# Designing a minibinder against ZapA

The target is the cell division protein ZapA from Thermotogae: MKRSVSLELGEKKYTFITSDPQELVDQVFSKITEMYDSLSKNEEEIGYEKVLVGISVNLAHDLVRSQNELLRLKAKYEEVLSEYFQGRDGVEK

The starting design is a 63-residue minibinder: MSDDEADRIYARTLYFLALLGDVDEDEVQRARRRFRRKGNRRLERIAAAAIEIVRRRRRRRRQ

The predicted pose of the binder on its target:
Amino acid sequence: MKRSVSLELGEKKYTFITSDPQELVDQVFSKITEMYDSLSKNEEEIGYEKVLVGISVNLAHDLVRSQNELLRLKAKYEEVLSEYFQGRDGVEK
Amino acid sequence: MSDDEADRIYARTLYFLALLGDVDEDEVQRARRRFRRKGNRRLERIAAAAIEIVRRRRRRRRQ
């Protein structure tokens, strides 16, 4: 069911319509606000817009790293499965 | 959030802003000195790389 949720970053408020579970929304907003709070300590140096750029590049960096690790683990899993099936199909101990 | 994680986030932000041409050298130098005071050589090197990017872009503009 669709509902309205809000994200607050400093004095700015952003409203979204979503049907996602509240636990997921809370996790997403918590990660964004944690990064905002960290970067906003430097807001006088770089300004609000560049703080938002910082959030974006850091989340993208973390996403890419997580995706690469997932691909590495999948490849290792498939390698282990391949060795298991080869062992079952034709190799005596 | 730990101070080390916060510093990593800030250093990465400055580096990408340098790539975009959206940060002054003085801003990155202040961060580099902060990282040096904290003894974080990795982040100091990241800030130094960002400074070089800013300087390289400034040199291109002066030609």

The site is a helical stretch of the target, where nonpolar Met35, Leu39, Ile46, Val53 and Val57 lie among polar residues such as Ser38, Glu45, Lys50 and Asn58. The binder meets it mainly with helix 1. All structures and outcomes here are computed, and only experiments could confirm them.

Each trial mutates the baseline, the best design up to that point, and is compared with it.

## Trial 1

Problem: What does R12H+L20W do in helix 1?

Solution: It is predicted to impair binding. Binder Arg12 hydrogen-bonds to target Asn58 and lies against His61, while Leu20 grazes target Val53. Histidine shortens the first side chain and tryptophan enlarges the second, but without a reliable pose neither can be singled out.

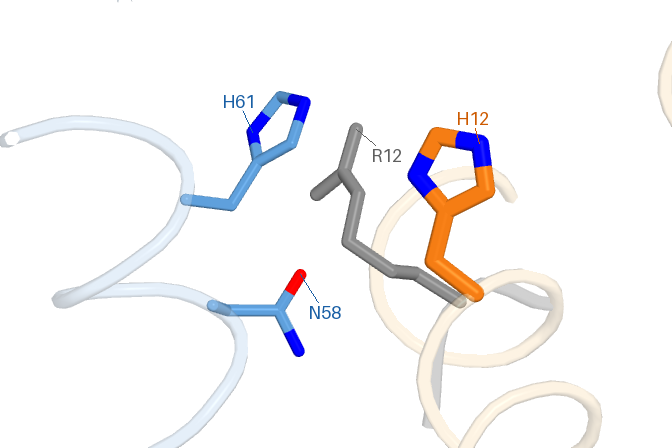
R12H near target Asn58 and His61, laid onto the baseline pose, with the old side chain gray, the new one orange and target residues blue. The close-ups each come from a single predicted structure, whose polar contacts are dashed; the text goes by what most predictions agree on, which may be fewer bonds.

## Trial 2

Problem: How does M1R+R12Q+L14V fare?

Solution: The modelled interface deteriorates, and the binder's placement becomes uncertain. In the baseline, Met1 rests on target Glu34 and Ser38, and Leu14 brushes target Ile46. Glutamine may lack Arg12's reach toward target Asn58, though the other mutations could also be responsible.

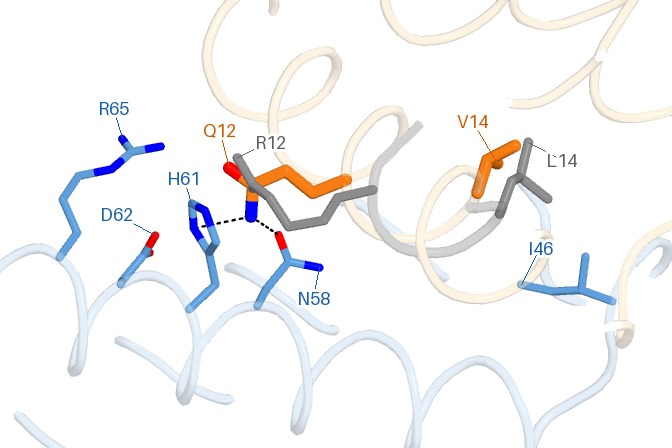
R12Q and L14V with target Ile46, Asn58 and His61.

## Trial 3

Problem: What follows from A6S+F16Y+D22Q, in helix 1 and the next loop?

Solution: The combination is expected to help and becomes the baseline. Binder Ala6 only skimmed target Ser38, whereas Ser6 hydrogen-bonds to it. Tyr16 rests on target Val57 as phenylalanine did, Gln22 keeps the backbone hydrogen bond to target Lys50, and binder Tyr10 gains contact with target Ile46. The added hydroxyl at position 6 is a plausible contributor, but the mutations arrive together.

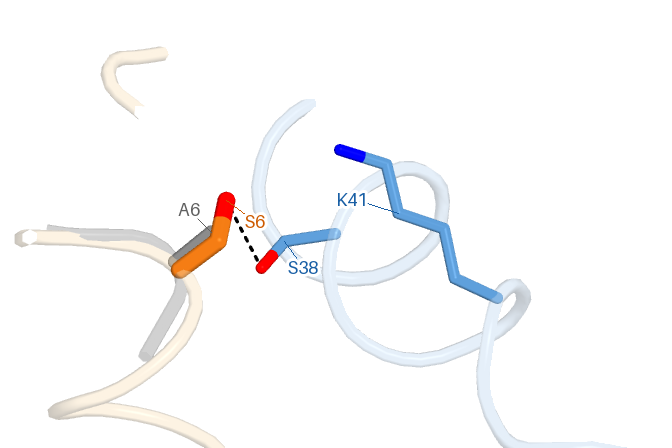
A6S beside target Ser38 and Lys41.

## Trial 4

Problem: What is the effect of T13H+R34L, across helices 1 and 2?

Solution: It is expected to hurt badly, and no dependable pose emerges. Binder Thr13 fits against target Leu39 and Gly54 and hydrogen-bonds to Asn58, so a histidine ring may crowd that spot. Leucine also cannot supply binder Arg34's hydrogen bond to target Asn42.

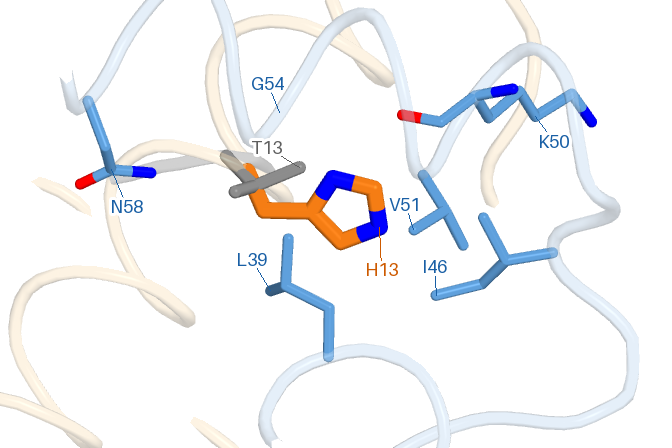
T13H among target Leu39, Gly54 and Asn58.

## Trial 5

Problem: What happens with R12K alone?

Solution: Binding is predicted to suffer. Binder Lys12 still lies against target Asn58 and His61, and adds a hydrogen bond to His61 and a salt bridge to Asp62. However, arginine's hydrogen bond to target Asn58 disappears. That bond may matter more than its replacements, and positive charge alone seems insufficient.

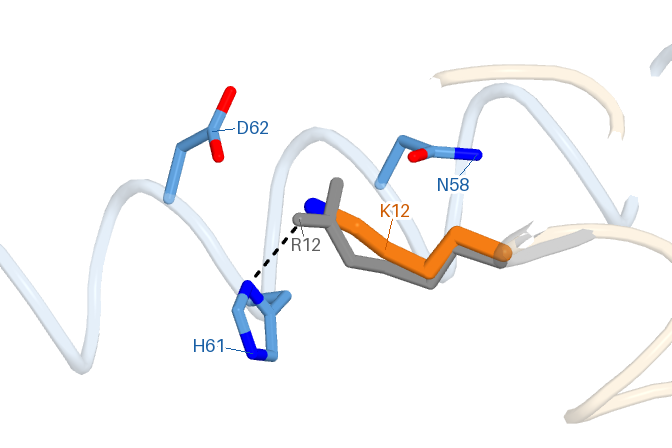
R12K with target Asn58, His61 and Asp62.

## Trial 6

Problem: How does helix 1 respond to Y10A+L17F+L20I?

Solution: The modelled interface deteriorates sharply. Alanine removes the binder ring that covered target Asn42 and Ile46, phenylalanine adds bulk where Leu17 met target Lys50 and Val53, and isoleucine reshapes the side chain bordering Val53. Lost packing or crowding could be responsible, but the pose is too uncertain to tell.

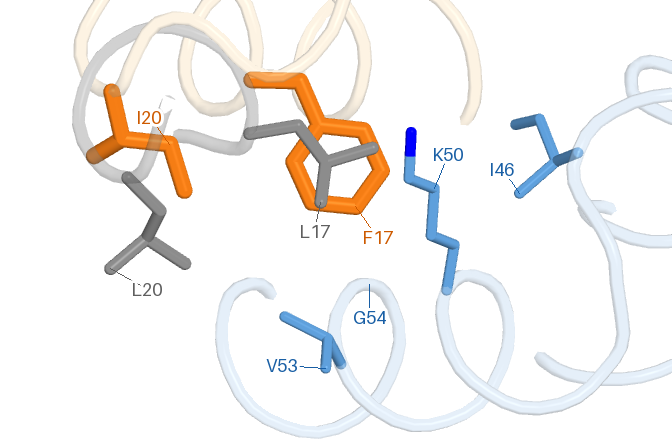
L17F and L20I near target Ile46, Lys50 and Val53.

## Trial 7

Problem: What comes of R12H+T13Y+L17V?

Solution: This set is predicted to impair binding severely, leaving no trustworthy pose. It replaces binder Arg12 and Thr13, both hydrogen-bonded to target Asn58, and shortens the side chain against target Lys50 and Val53. As in trial 4, a ring at position 13 may be too large beside target Gly54, although neither trial isolates it.

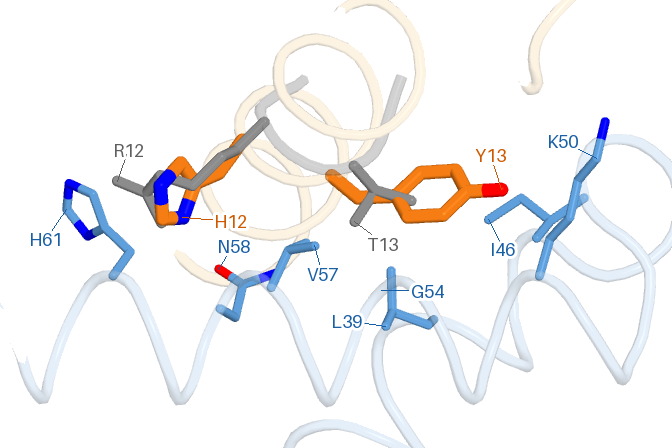
T13Y and R12H with target Leu39, Gly54, Asn58 and His61.

## Trial 8

Problem: What does S6I do near the start of helix 1?

Solution: It is expected to hurt. Binder Ile6 leans on target Lys41 but has no hydroxyl to hydrogen-bond with target Ser38. This suggests that a small polar side chain suits the position better than added hydrophobic bulk.

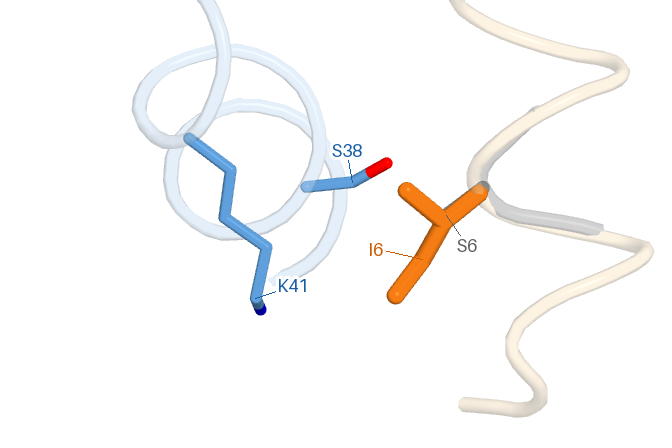
S6I beside target Ser38 and Lys41.

## Trial 9

Problem: How does L20N fare, late in helix 1?

Solution: The mutation is predicted to impair binding. Binder Leu20 only grazed target Val53, and Asn20 makes no lasting contact. Binder Thr13 also loses target Leu39, and Leu17 loses Val53. Leucine may therefore support its neighbors' packing, perhaps partly because it favors a helix more than asparagine does.

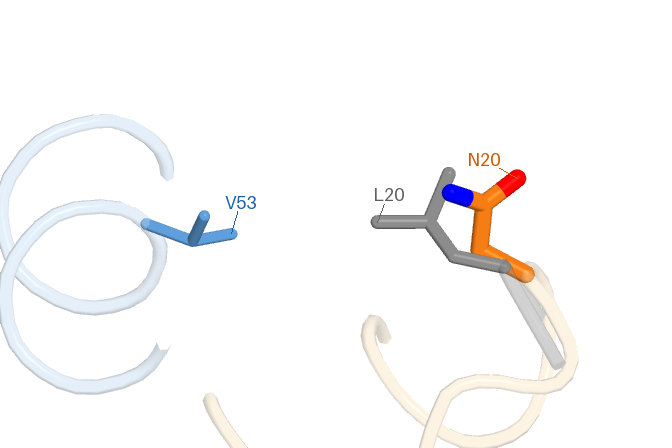
L20N near target Val53.

## Trial 10

Problem: What results from S6R+R30L+R34S?

Solution: The modelled interface deteriorates. Binder Arg6 touches target Ser38 without serine's hydrogen bond. On helix 2, Leu30 and Ser34 give up the salt bridge to target Glu45 and the hydrogen bond to target Asn42, respectively. Binder Tyr10 also loses target Ile46. Any of these losses may contribute.

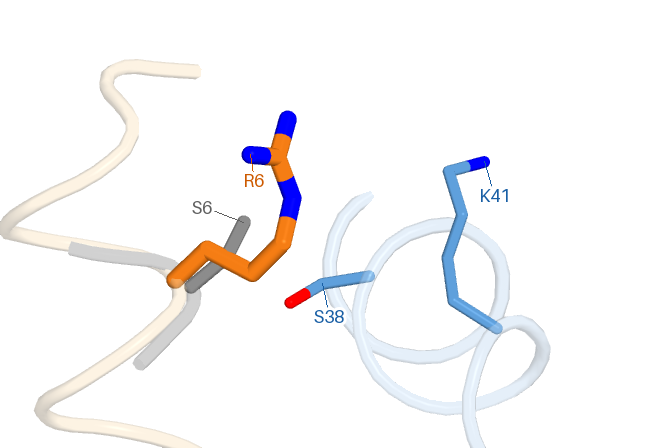
S6R beside target Ser38 and Lys41.

## Trial 11

Problem: What does I9V+L43A do, in helices 1 and 3?

Solution: The pair is predicted to improve binding and is carried forward. Binder Val9 retains isoleucine's packing on target Met35, Leu39 and Asn58, and its backbone hydrogen bond to Asn58. Position 43 has no stable target contact before or after. Binder Tyr10 regains target Leu39, perhaps because the helix settles differently, but neither mutation can be credited alone.

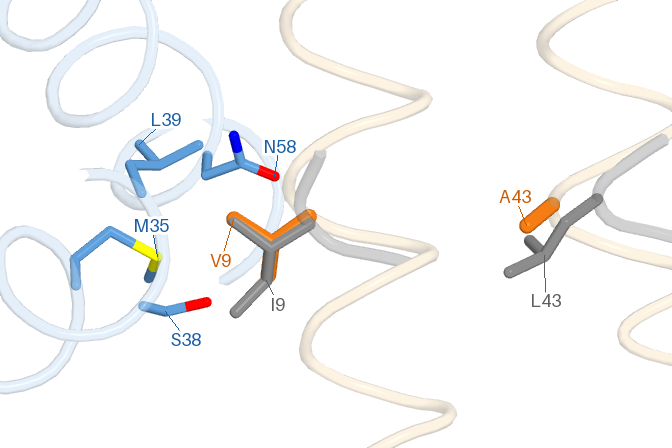
I9V and L43A, with target Met35, Leu39 and Asn58.

## Trial 12

Problem: How does the design respond to M1F+Y16R+R30S?

Solution: A large loss of binding is predicted, with no reliable placement. Arginine puts a charge where binder Tyr16 covered nonpolar target Val57, and serine cannot form Arg30's salt bridge to target Glu45. Phenylalanine also replaces the flexible methionine beside target Glu34 and Ser38. Their separate effects are unknown.

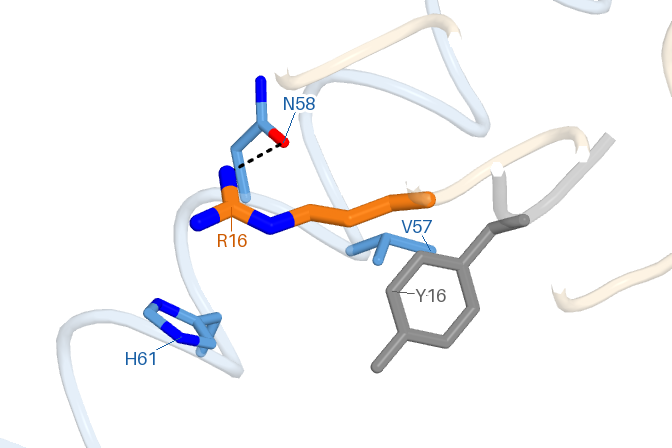
Y16R near target Val57, Asn58 and His61.

## Trial 13

Problem: What about Y16I by itself?

Solution: It is expected to hurt. Binder Ile16 still touches target Val57, but binder Arg12 loses its packing against target Asn58. A broad aromatic ring, whether phenylalanine or tyrosine, may cover Val57 and support Arg12 better than a short branched chain.

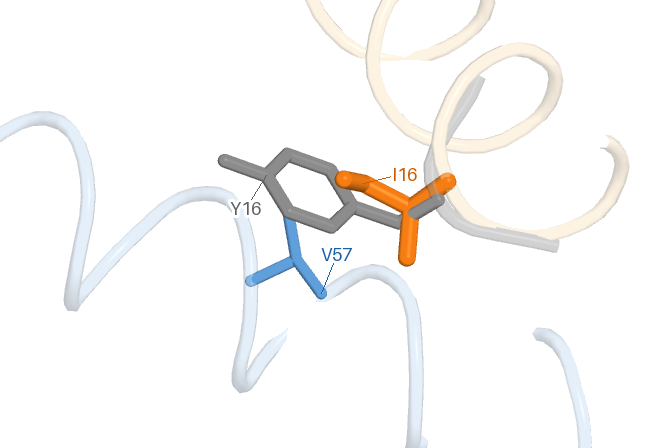
Y16I against target Val57.

## Trial 14

Problem: What is the effect of E27V in helix 2?

Solution: The modelled interface improves, and this variant becomes the baseline. Binder Glu27 sat close to the similarly charged target Glu45, whereas neutral Val27 packs against it. Relief of that repulsion probably outweighs the loss of binder Gln22's backbone hydrogen bond to target Lys50.

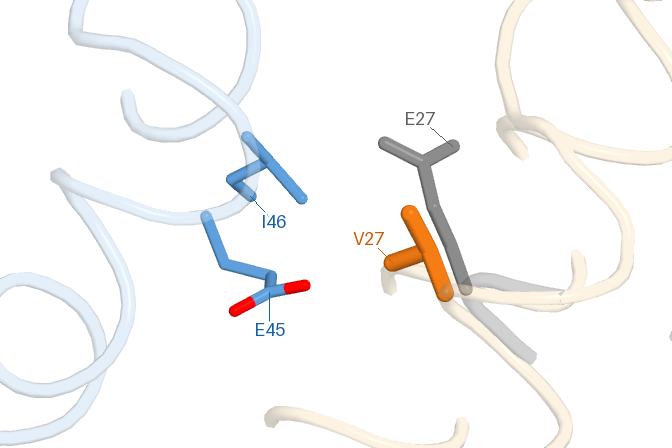
E27V beside target Glu45 and Ile46.

## Trial 15

Problem: What does R57K do in helix 3?

Solution: Predicted binding is essentially unchanged, so the baseline stays. Neither arginine nor lysine at binder position 57 makes lasting contact with the target, and the swap preserves the charge.

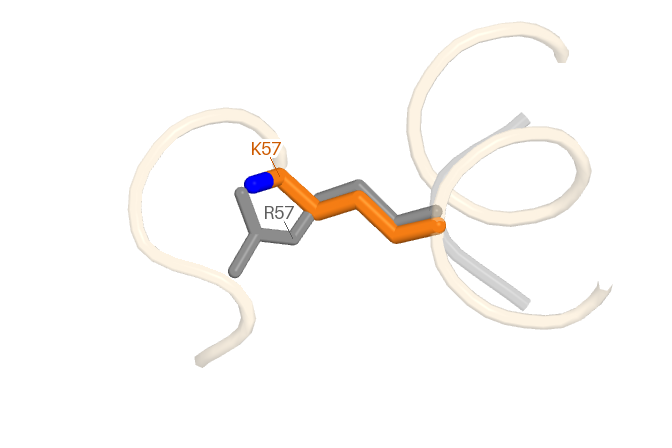
R57K, with no target residue close enough to draw.

## Trial 16

Problem: What follows from M1N+L14F+Q22S?

Solution: It is expected to hurt greatly. Asparagine replaces the binder methionine resting on target Glu34 and Ser38, while Leu14 and Gln22 only brushed target Ile46 and Lys50, respectively. No convincing pose remains, and these modest contacts do not readily explain so large a drop.

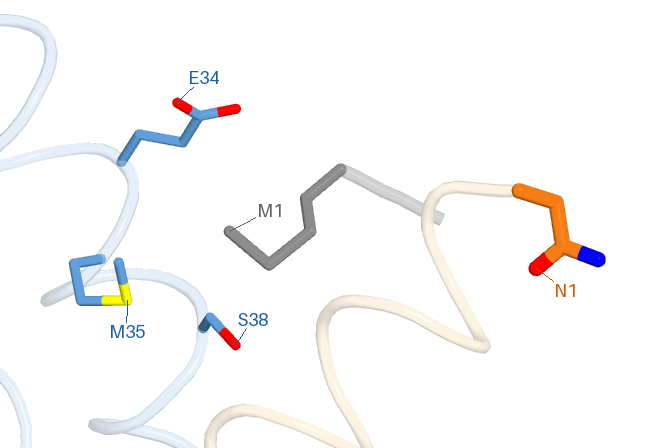
M1N laid onto the baseline pose, near target Glu34, Met35 and Ser38.

## Trial 17

Problem: How does R8I+R57K fare, in helices 1 and 3?

Solution: The modelled interface holds about level, and the pair is not adopted. Neither binder position engages the target steadily before or after, which may explain why losing the charge at position 8 is tolerated.

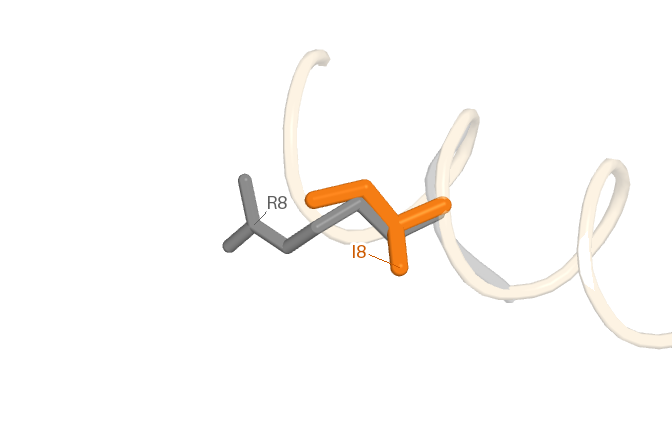
R8I, with no target residue near enough to show.

## The final design

The best design comes from trial 14 and carries A6S+I9V+F16Y+D22Q+E27V+L43A. It is predicted to bind far better than the start, with a confidently modelled interface.

Its sequence is: MSDDESDRVYARTLYYLALLGQVDEDVVQRARRRFRRKGNRRAERIAAAAIEIVRRRRRRRRQ

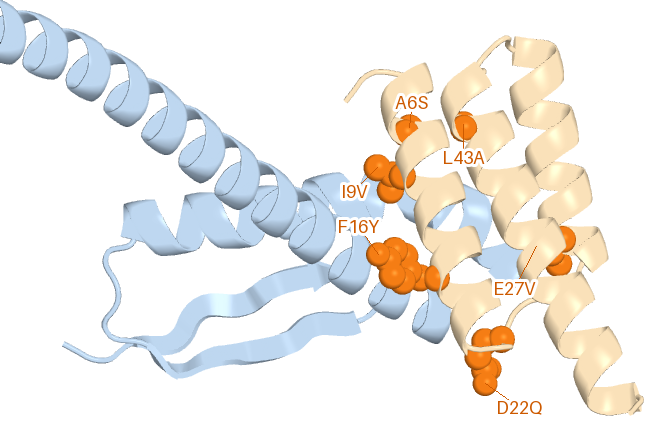
The final complex, with the target pale blue, the binder pale orange and the changed side chains as orange spheres.

## What this target wants

The predictions favor a helix 1 anchored around target Asn58, which hydrogen-bonds to binder Arg12, Thr13 and the backbone of Val9. They favor a small hydroxyl at binder position 6 for target Ser38, a compact hydrophobic residue at 9 for Met35 and Leu39, and an aromatic ring at 16 for Val57. Binder Tyr10, Leu17 and Leu20 line the nonpolar stretch from target Leu39 to Val53.

On helix 2, they favor neutral valine at 27 beside target Glu45. Binder Arg30 and Arg34, which reach target Glu45 and Asn42, seem worth keeping, as does Met1, though these were changed only in combinations.

The models argue against negative charge next to target Glu45, substitutes for binder Arg12, bulk at 6, isoleucine at 16 and asparagine at 20. Rings at 13 also look risky, though neither was tested alone.